A phenylalanine on an exposed helix, flanked by lysine and arginine side chains, is the landmark of this site on the FAD assembly factor SdhE from an Alphaproteobacteria bacterium. The binder is a nanobody of 114 residues.

Target sequence: MNTAHSEDVESRRKRLRFRSHYRGMKEMDLLMGSFAVSHIDEFGHEQLDFYEALLDADDLDVWSWITGKPAPNDFDTPVLQMIRDFKFYEHNN

Starting nanobody: QVQLVESGGGLVQVGGSLRLSCVVSGSVPSLLFMGWYRQAPGKRREMVADISNFGDTFYAGSVKGRFTISRDNAKKTSYLQMNNVKPEDTGVYYCRLDGNRGYWGQGTQVTVSS

This is the structural model for those sequences.
């Protein structure tokens, strides 16, 4: 299994942080943007591979996997679980 | 309906140059990230270049210094200038408009020959 290492990790983090804030869906902008601020600087290429796959997927699908629907195997990764556990929601439902 | 149409692909000699264009047609609320990806036979699709809605550019290490991405928001177009091409640049190049629902072009073949 090849991982994409042609882009340096700092550039990848910056690029994916920008992508996280500009989803075009309010809930996903807030969730993914906040998640990226909190976590992306600690991600290496493997975690960034998993995260980028989620950003490449349809946001409605990703939202369904975050809120309770099982994810397909290709997306059922530790990074998805980190997003499910992310406490952005604790801003007082 | 949103469509992305790539053009400019074809045969190019090693060391040569090629310019790809991607035109977004249809009604979009905003032009988000625009990117170029490529897929060689037997490999997964990989990011080549990406450009944010603020104009920030990002490149795969294998193309940095050789390829340049740009965009023209008035024409809803992104460009990939490919200079000093190598055999490993061969593949199908796809443009992408990022957002909550990603849009992909159908792809344009780039073949680098010696």
């Amino acid at each position: 299994m090849n991982t994409a290492h042609s882009e340096d990790v700092e550039s990848r983090r910056k690029r994916l942080r920008f992508r996280s804030h500009y989803r075009g869906m309010k809930e996903m902008d807030l969730l993914m943007g906040s998640f990226a601020v909190s976590h992306i600087d600690e991600f290496g290429h493997e975690q960034l591979d998993f995260y980028e796959a989620l950003l490449d997927a349809d946001d409605l699908d990703v939202w369904s996997w975050i809120t309770g629907k099982p994810a397909p195997n290709d997306f059922d990764t530790p990074v998805l679980q980190m997003i499910r556990d992310f406490k952005f929601y604790e801003h007082n439902n | 309906q949103v469509q992305l149409v790539e053009s400019g692909g074809g045969l190019v000699q090693v060391g040569g140059s090629l310019r790809l264009s991607c035109v977004v047609s249809g009604s979009v609320p905003s032009l988000l990230f625009m990117g170029w990806y490529r897929q060689a036979p037997g490999k997964r699709r990989e990011m080549v270049a990406d450009i944010s809605n603020f104009g920030d550019t990002f490149y795969a290490g294998s193309v940095k210094g050789r390829f340049t991405i740009s965009r023209d928001n008035a024409k809803k177009t992104s460009y990939l200038q490919m200079n000093n091409v190598k055999p490993e640049d061969t593949g199908v190049y796809y443009c992408r408009l990022d957002g909550n629902r990603g849009y992909w072009g159908q792809g344009t073949q780039v073949t680098v020959s010696s």

All structures and binding effects described here are computed predictions, not measurements. Numbering runs sequentially along each chain and follows no antibody scheme.

The landmark is target Phe18. At the start, binder Phe33 in CDR1 and Asp56 and Phe58 in CDR2 rest against it. Binder Asp50 forms a salt bridge with target Arg15, while Asp98 in CDR3 pairs with target Arg19 and Arg23. Each mutant is made from, and compared with, the best design so far, called the parent sequence.

## Mutant 1: S52N

Binder Ser52, in CDR2, has no lasting contact with the target. Swapping it for asparagine is predicted to make the nanobody bind far worse. The mutant cannot be placed reliably on the target, so contacts offer no explanation.

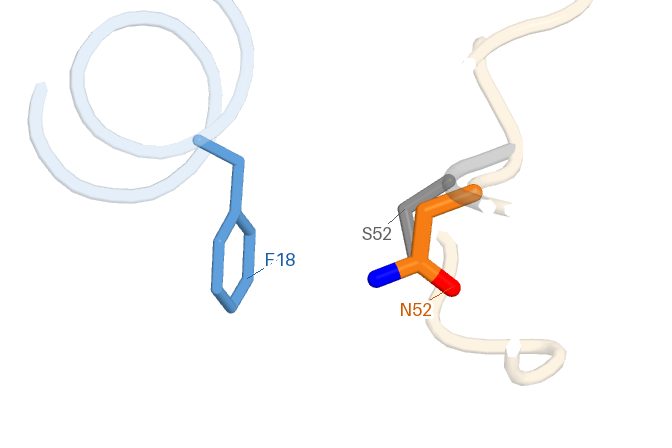
S52N overlaid on the parent's pose beside target Phe18, with the old side chain gray, the new one orange and the target blue. These views use one predicted model apiece and draw its polar contacts as dashes; a bond that most other predictions lack is treated as absent in the text.

## Mutant 2: S52N+N53M

The same swap is paired with methionine at binder Asn53, which only grazes target Tyr22. In the modelled complex, this mutant binds much less favorably than the parent sequence. No dependable pose emerges, and since S52N alone also fares badly, we learn little about methionine.

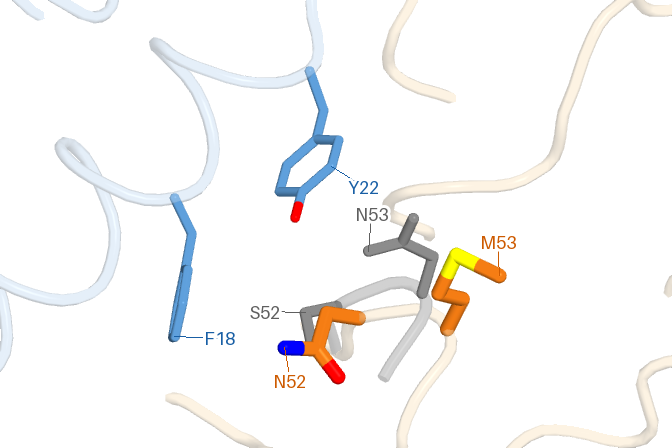
S52N+N53M overlaid on the parent's pose, with target Phe18 and Tyr22.

## Mutant 3: L32Y+S52N

Now S52N accompanies tyrosine at CDR1 Leu32, which brushes target Tyr22 and Arg23. This form is predicted to perform far worse than the parent sequence. Its placement is uncertain, and the shared S52N is the likeliest liability in this background.

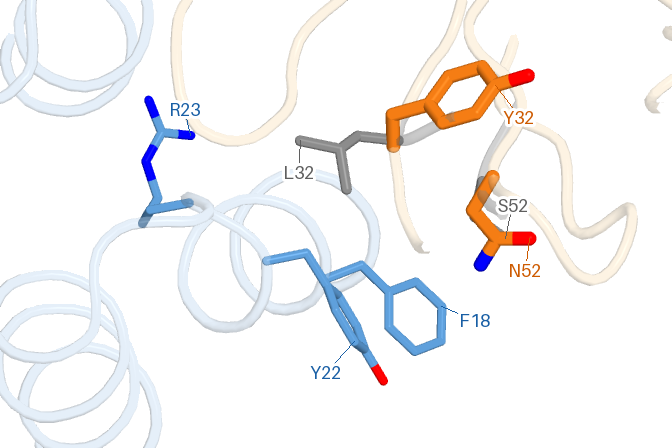
L32Y+S52N overlaid on the parent's pose, with target Phe18, Tyr22 and Arg23.

## Mutant 4: D50W+G99L

Binder Asp50 pairs with target Arg15, and the backbone of CDR3 Gly99 hydrogen-bonds to target Arg23. The expected effect on affinity is strongly detrimental. There is no reliable structure to inspect, but losing a charge partner or crowding the loop could each be responsible.

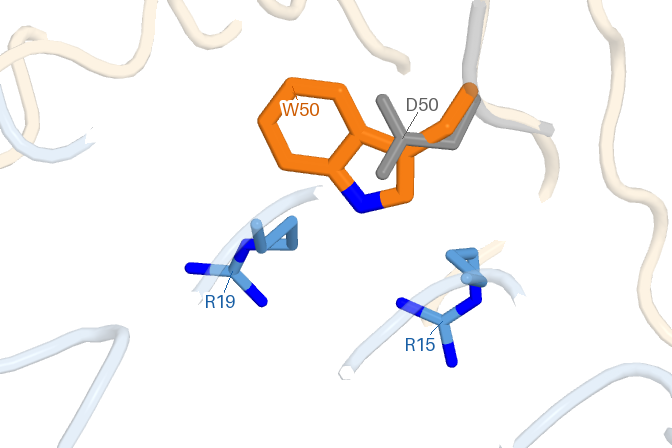
D50W overlaid on the parent's pose, with target Arg15 and Arg19.

## Mutant 5: F33Y+N100Q

Binder Phe33 lies against target Phe18, Arg19 and Tyr22. In CDR3, Asn100 touches target Gly24 and Asp59 and bonds backbone to backbone with Arg23 and Asp59. The mutant seems, by computation, to bind less strongly than the parent sequence. Its pose is unresolved, and we cannot separate the added hydroxyl from the longer amide side chain.

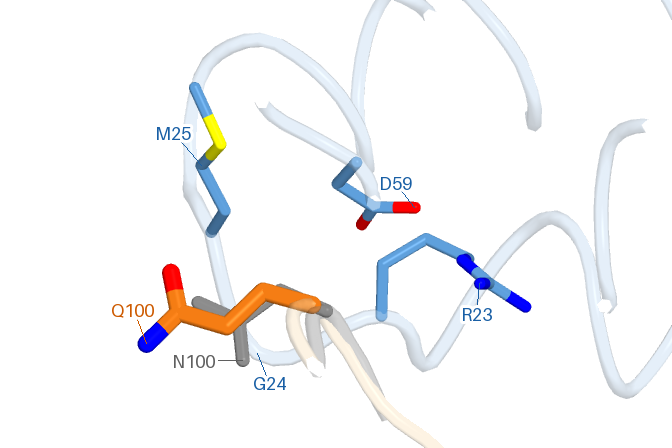
N100Q with target Arg23, Gly24, Met25 and Asp59.

## Mutant 6: L32Y+N53M

Binder Leu32 and Asn53 both skim target Tyr22, and Leu32 also skims Arg23. Together, these swaps are predicted to make the nanobody bind better, and the mutant becomes the parent sequence.

Tyr32 now settles against target Tyr22, Arg23 and Gly24, and Met53 against Tyr22. Elsewhere, binder Arg101 gains a salt bridge with target Asp58 and binder Gly61 a backbone hydrogen bond to target Ser6, although binder Asp98 nears the like charge of target Asp56. A broad ring and a flexible nonpolar chain plausibly turn glancing contacts into real packing, but neither swap can be credited alone.

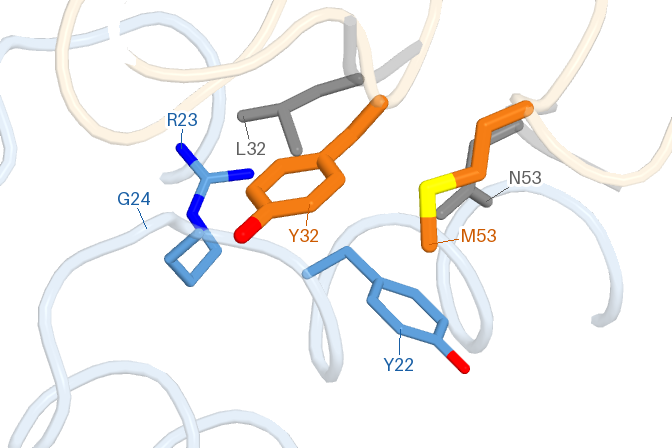
L32Y+N53M with target Tyr22, Arg23 and Gly24.

## Mutant 7: F58L+D98N

Binder Phe58 covers target Lys14, Arg15 and Phe18, while binder Asp98 pairs with target Arg19 and Arg23. In simulations of the complex, the mutant is predicted to bind less favorably than the parent sequence.

The nanobody adopts a different pose. Leu58 keeps the same neighbors, but Asn98 has only a backbone hydrogen bond to target Arg19. The lost salt bridges are a likely cost, though the smaller leucine may contribute.

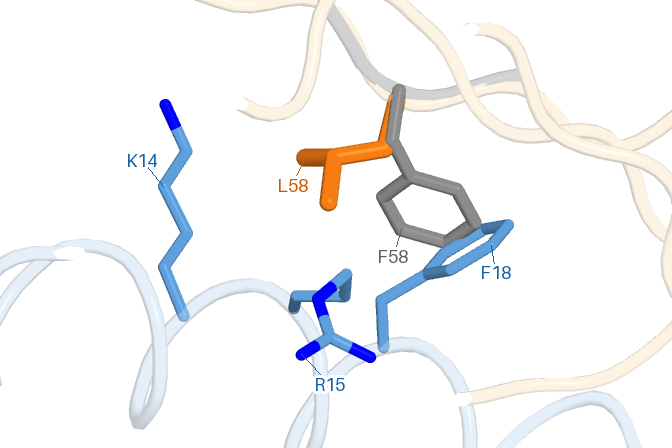
F58L with target Lys14, Arg15 and Phe18, the parent overlaid on the new pose.

## Mutant 8: Y32R+G99N

Binder Tyr32 lies along target Tyr22, Arg23 and Gly24, and the binder's Gly99 backbone bonds to that same arginine. This form is computed to perform far worse than the parent sequence. No trustworthy pose results. Added positive charge near target Arg23 may be unwelcome, or the loop may need glycine's flexibility.

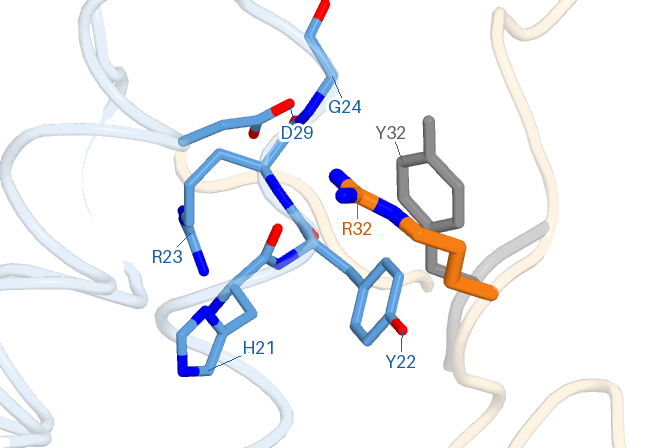
Y32R overlaid on the parent's pose, with target His21, Tyr22, Arg23, Gly24 and Asp29.

## Mutant 9: F33M

In the current parent, binder Phe33 contacts target Phe18 and Arg19. The predicted effect of methionine on affinity is beneficial, and the swap is carried forward.

Met33 touches only target Phe18, and binder Asp98 no longer sits close to target Asp56. A pliable side chain may fit beside the helix more easily than a rigid ring, allowing that repulsion to ease.

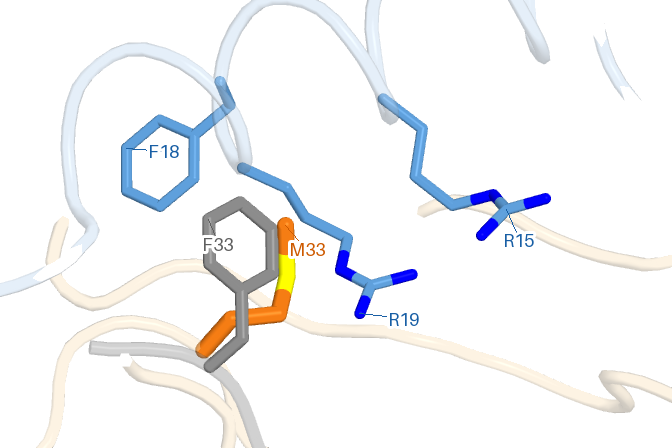
F33M with target Arg15, Phe18 and Arg19.

## Mutant 10: D50T+F58V

Binder Asp50 and Phe58 both meet target Arg15, and Phe58 also reaches target Lys14. The swaps are predicted to make binding far worse. The complex is poorly defined, but these short, branched residues presumably offer neither a countercharge nor a broad surface to the basic side chains.

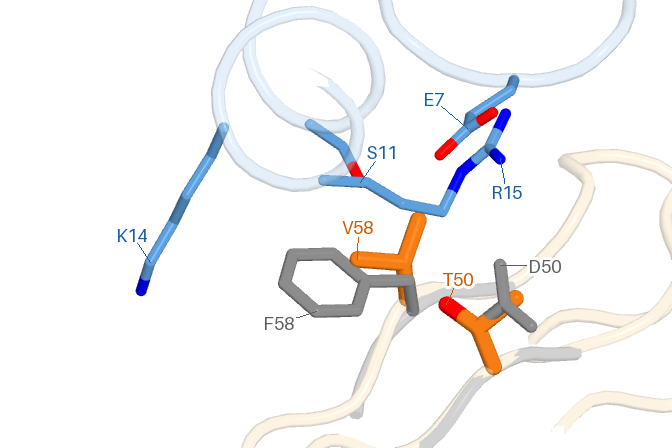
D50T+F58V overlaid on the parent's pose, with target Glu7, Ser11, Lys14 and Arg15.

## Mutant 11: G99W

Binder Gly99 holds target Arg23 through a backbone hydrogen bond. In the modelled complex, the tryptophan mutant binds much less favorably than the parent sequence.

Trp99 hardly reaches target Arg23 and Gly24. Its neighbor Asn100 loses hydrogen bonds to their backbones, along with its packing against target Met25. Glycine probably lets CDR3 approach this loop closely, consistent with the poor showing of the mutants carrying leucine or asparagine here.

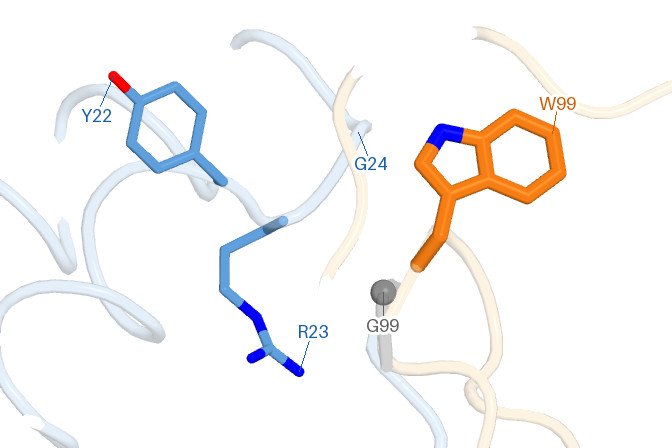
G99W with target Tyr22, Arg23 and Gly24.

## Mutant 12: R101N

Binder Arg101, in CDR3, forms a salt bridge with target Asp58. The asparagine form is predicted to perform worse than the parent sequence. Short, neutral Asn101 merely brushes Asp58, and binder Asn100 loses its bonds to the backbone of target Arg23 and Gly24. The salt bridge may therefore steady the adjoining loop.

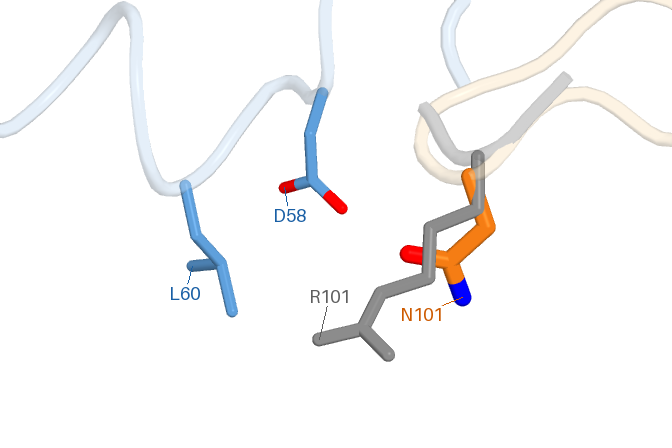
R101N with target Asp58 and Leu60.

## Mutant 13: S52N+G102I

Binder Ser52 by now rests against target Phe18, while Gly102 in CDR3 has no persistent partner. By computation, the mutant seems to bind more strongly than the parent sequence, and it takes over that role.

Asn52 keeps the Phe18 contact, and Ile102 leans on target Asp56. Binder Tyr32 and Met53 also reach target Phe18, and binder Asp56 gains a salt bridge with target Lys14. In exchange, binder Asp98 gives up its packing with target Arg19 and its salt bridge with Arg23, and binder Gly99 loses its bond to Arg23.

The gain may come from closer packing around Phe18. Notice that S52N is strongly unfavorable in the starting design. Either Ile102 or the swaps adopted since could account for the difference.

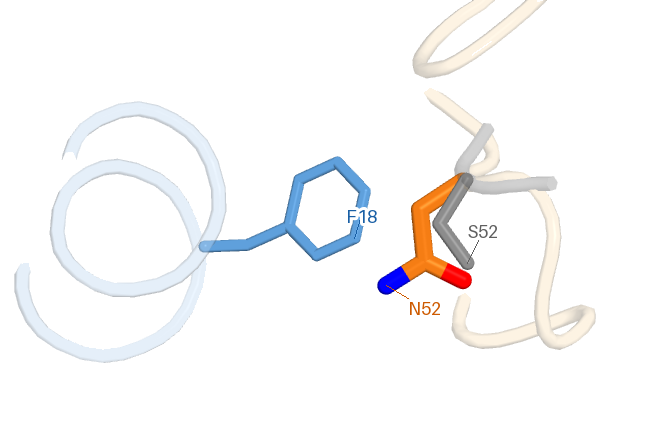
S52N with target Phe18.

## Mutant 14: M33W+D56Y

Binder Met33 touches target Phe18, and binder Asp56 pairs with target Lys14. The expected effect on affinity is severely detrimental. Without a credible pose, we can only suspect crowding by tryptophan, loss of the salt bridge, or both.

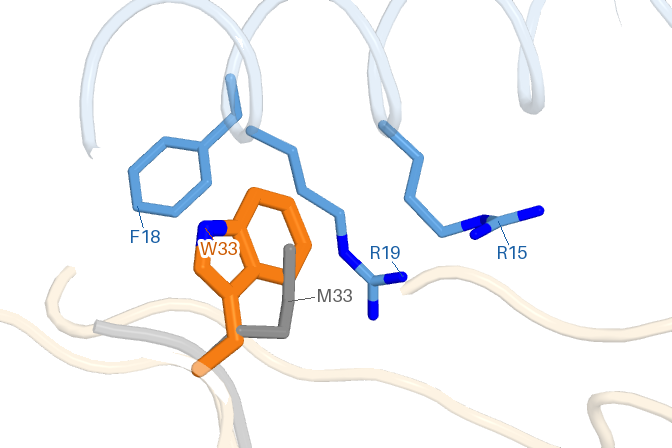
M33W overlaid on the parent's pose, with target Arg15, Phe18 and Arg19.

## Mutant 15: F54L+Y59N

In CDR2, Phe54 sits against target Phe18 and Tyr22, while Tyr59 grazes target Glu7. These swaps are predicted to make the nanobody bind far worse. Its position is unresolved. Leucine may cover the target's rings less well, or Tyr59 may help support the nanobody's own structure.

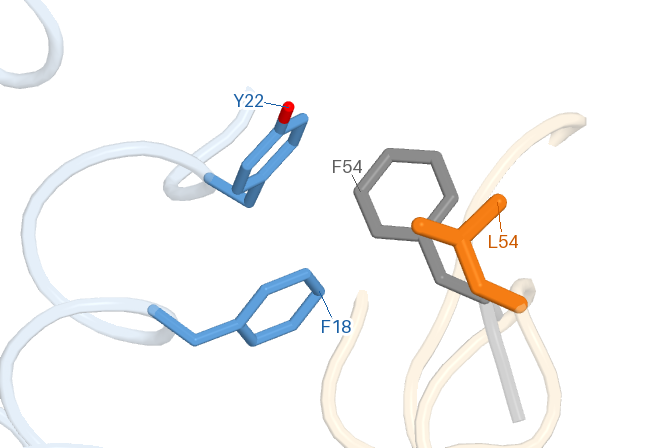
F54L overlaid on the parent's pose, with target Phe18 and Tyr22.

## Mutant 16: Y32H+F58R

Binder Tyr32 contacts target Phe18 and Tyr22, and binder Phe58 lies across target Lys14 and Arg15. In the modelled complex, the mutant binds much less favorably than the parent sequence. No clear pose is found. Arginine would plausibly be repelled by this basic patch, and histidine offers a smaller ring for packing.

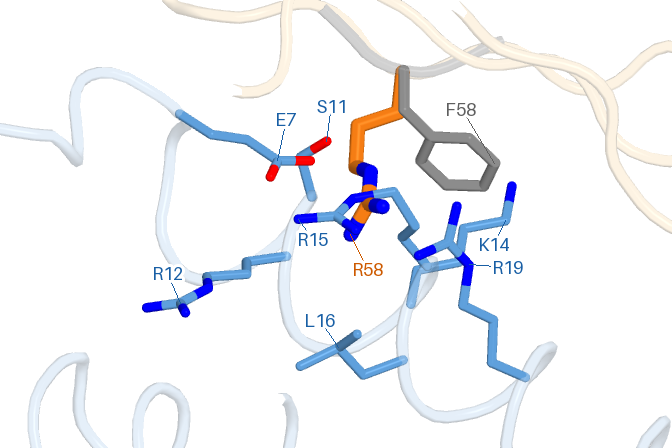
F58R overlaid on the parent's pose, with target residues including Lys14, Arg15 and Arg19.

## Mutant 17: Y32R+F58Y

The same binder positions change: Tyr32 beside the target's aromatic rings, and Phe58 beside target Lys14 and Arg15. This form is computed to perform far worse than the parent sequence.

Arg32 lies against target Tyr22 and Arg23 and bonds to their backbones, but leaves Phe18. Tyr58 retains the old neighbors. Binder Asp56 loses its salt bridge with target Lys14, and binder Arg96 approaches target Arg15. The new hydrogen bonds apparently do not repay the lost packing and poorer charge pairing.

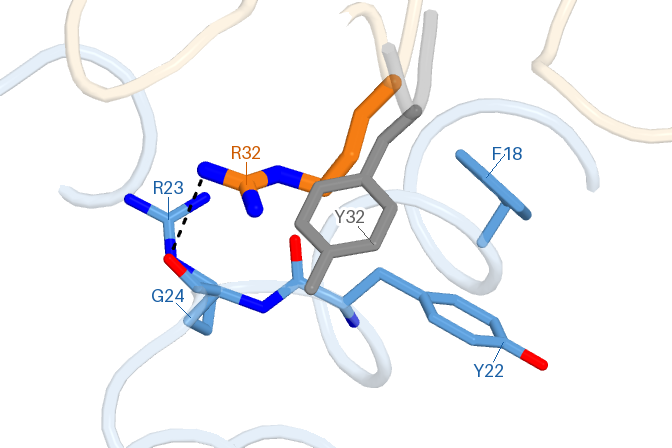
Y32R with target Phe18, Tyr22, Arg23 and Gly24.

## Mutant 18: M33Y

Binder Met33 rests on target Phe18. The tyrosine mutant seems, in the prediction, to bind much less strongly than the parent sequence.

Tyr33 reaches target Phe18 and Arg19, but binder Tyr32 loses its hold on Phe18. A ring here may obstruct the fit of its neighbors, which agrees with methionine outranking phenylalanine and with the other mutants bearing tyrosine or tryptophan at this position.

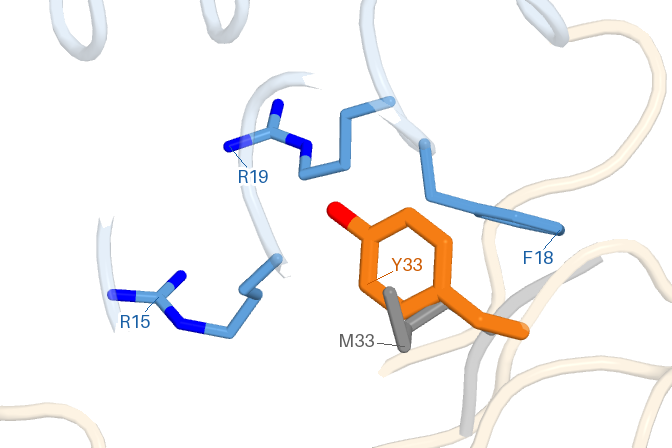
M33Y with target Arg15, Phe18 and Arg19.

## Mutant 19: F54Y+D56N

Binder Phe54 meets target Phe18 and Tyr22, and binder Asp56 offsets the charge of target Lys14. The predicted effect on affinity is strongly detrimental. The mutant has no well-defined placement. Both swaps roughly preserve shape, suggesting that the added hydroxyl or the missing charge matters.

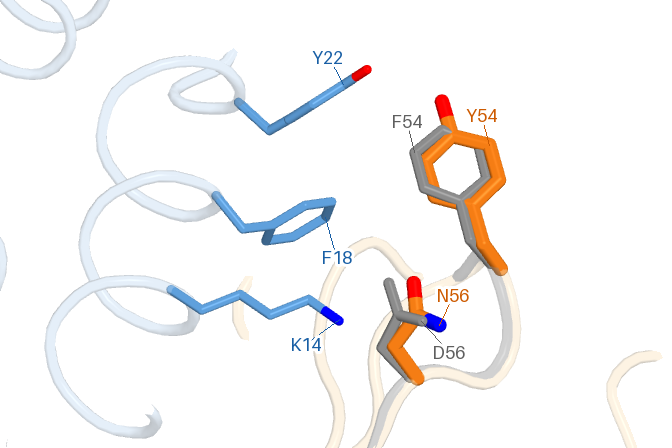
F54Y+D56N overlaid on the parent's pose, with target Lys14, Phe18 and Tyr22.

## What the target wants

The best design is mutant 13, which carries L32Y+F33M+S52N+N53M+G102I relative to the start. It is predicted to bind far better than the starting nanobody, and its interface is modelled with confidence.

Final sequence: QVQLVESGGGLVQVGGSLRLSCVVSGSVPSLYMMGWYRQAPGKRREMVADINMFGDTFYAGSVKGRFTISRDNAKKTSYLQMNNVKPEDTGVYYCRLDGNRIYWGQGTQVTVSS

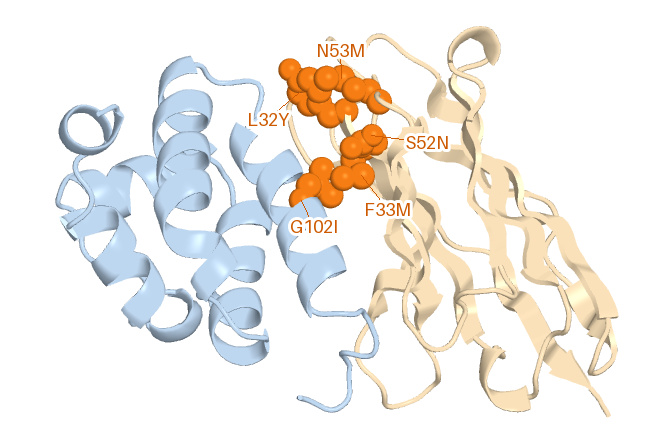
The final complex, with the target pale blue, the binder pale orange and the side chains that differ from the start as orange spheres.

The predictions favor a cluster of aromatic and flexible nonpolar side chains around target Phe18 and Tyr22. Binder Tyr32, Met53 and Phe54 contact both rings, while Met33 and Asn52 adjoin Phe18. Of the retained swaps, only F33M shows its benefit in isolation, and asparagine at position 52 appears acceptable only in a suitable background.

Around that cluster, the predictions favor acids facing the basic helix: binder Asp50 with target Arg15, binder Asp56 with target Lys14, and binder Asp98 with target Arg19. Binder Phe58 supplies a flat, uncharged surface for target Lys14 and Arg15. In CDR3, Ile102 adds packing against target Asp56, and single swaps in an earlier parent support keeping binder Gly99 and Arg101.

The changes to avoid, on this evidence, are an aromatic ring at binder position 33 and bulk at 99. Paired swaps also argue, less directly, against removing the binder's interface acids, replacing its Phe54 or Phe58, or placing arginine at 32 or 58 beside an already positive surface.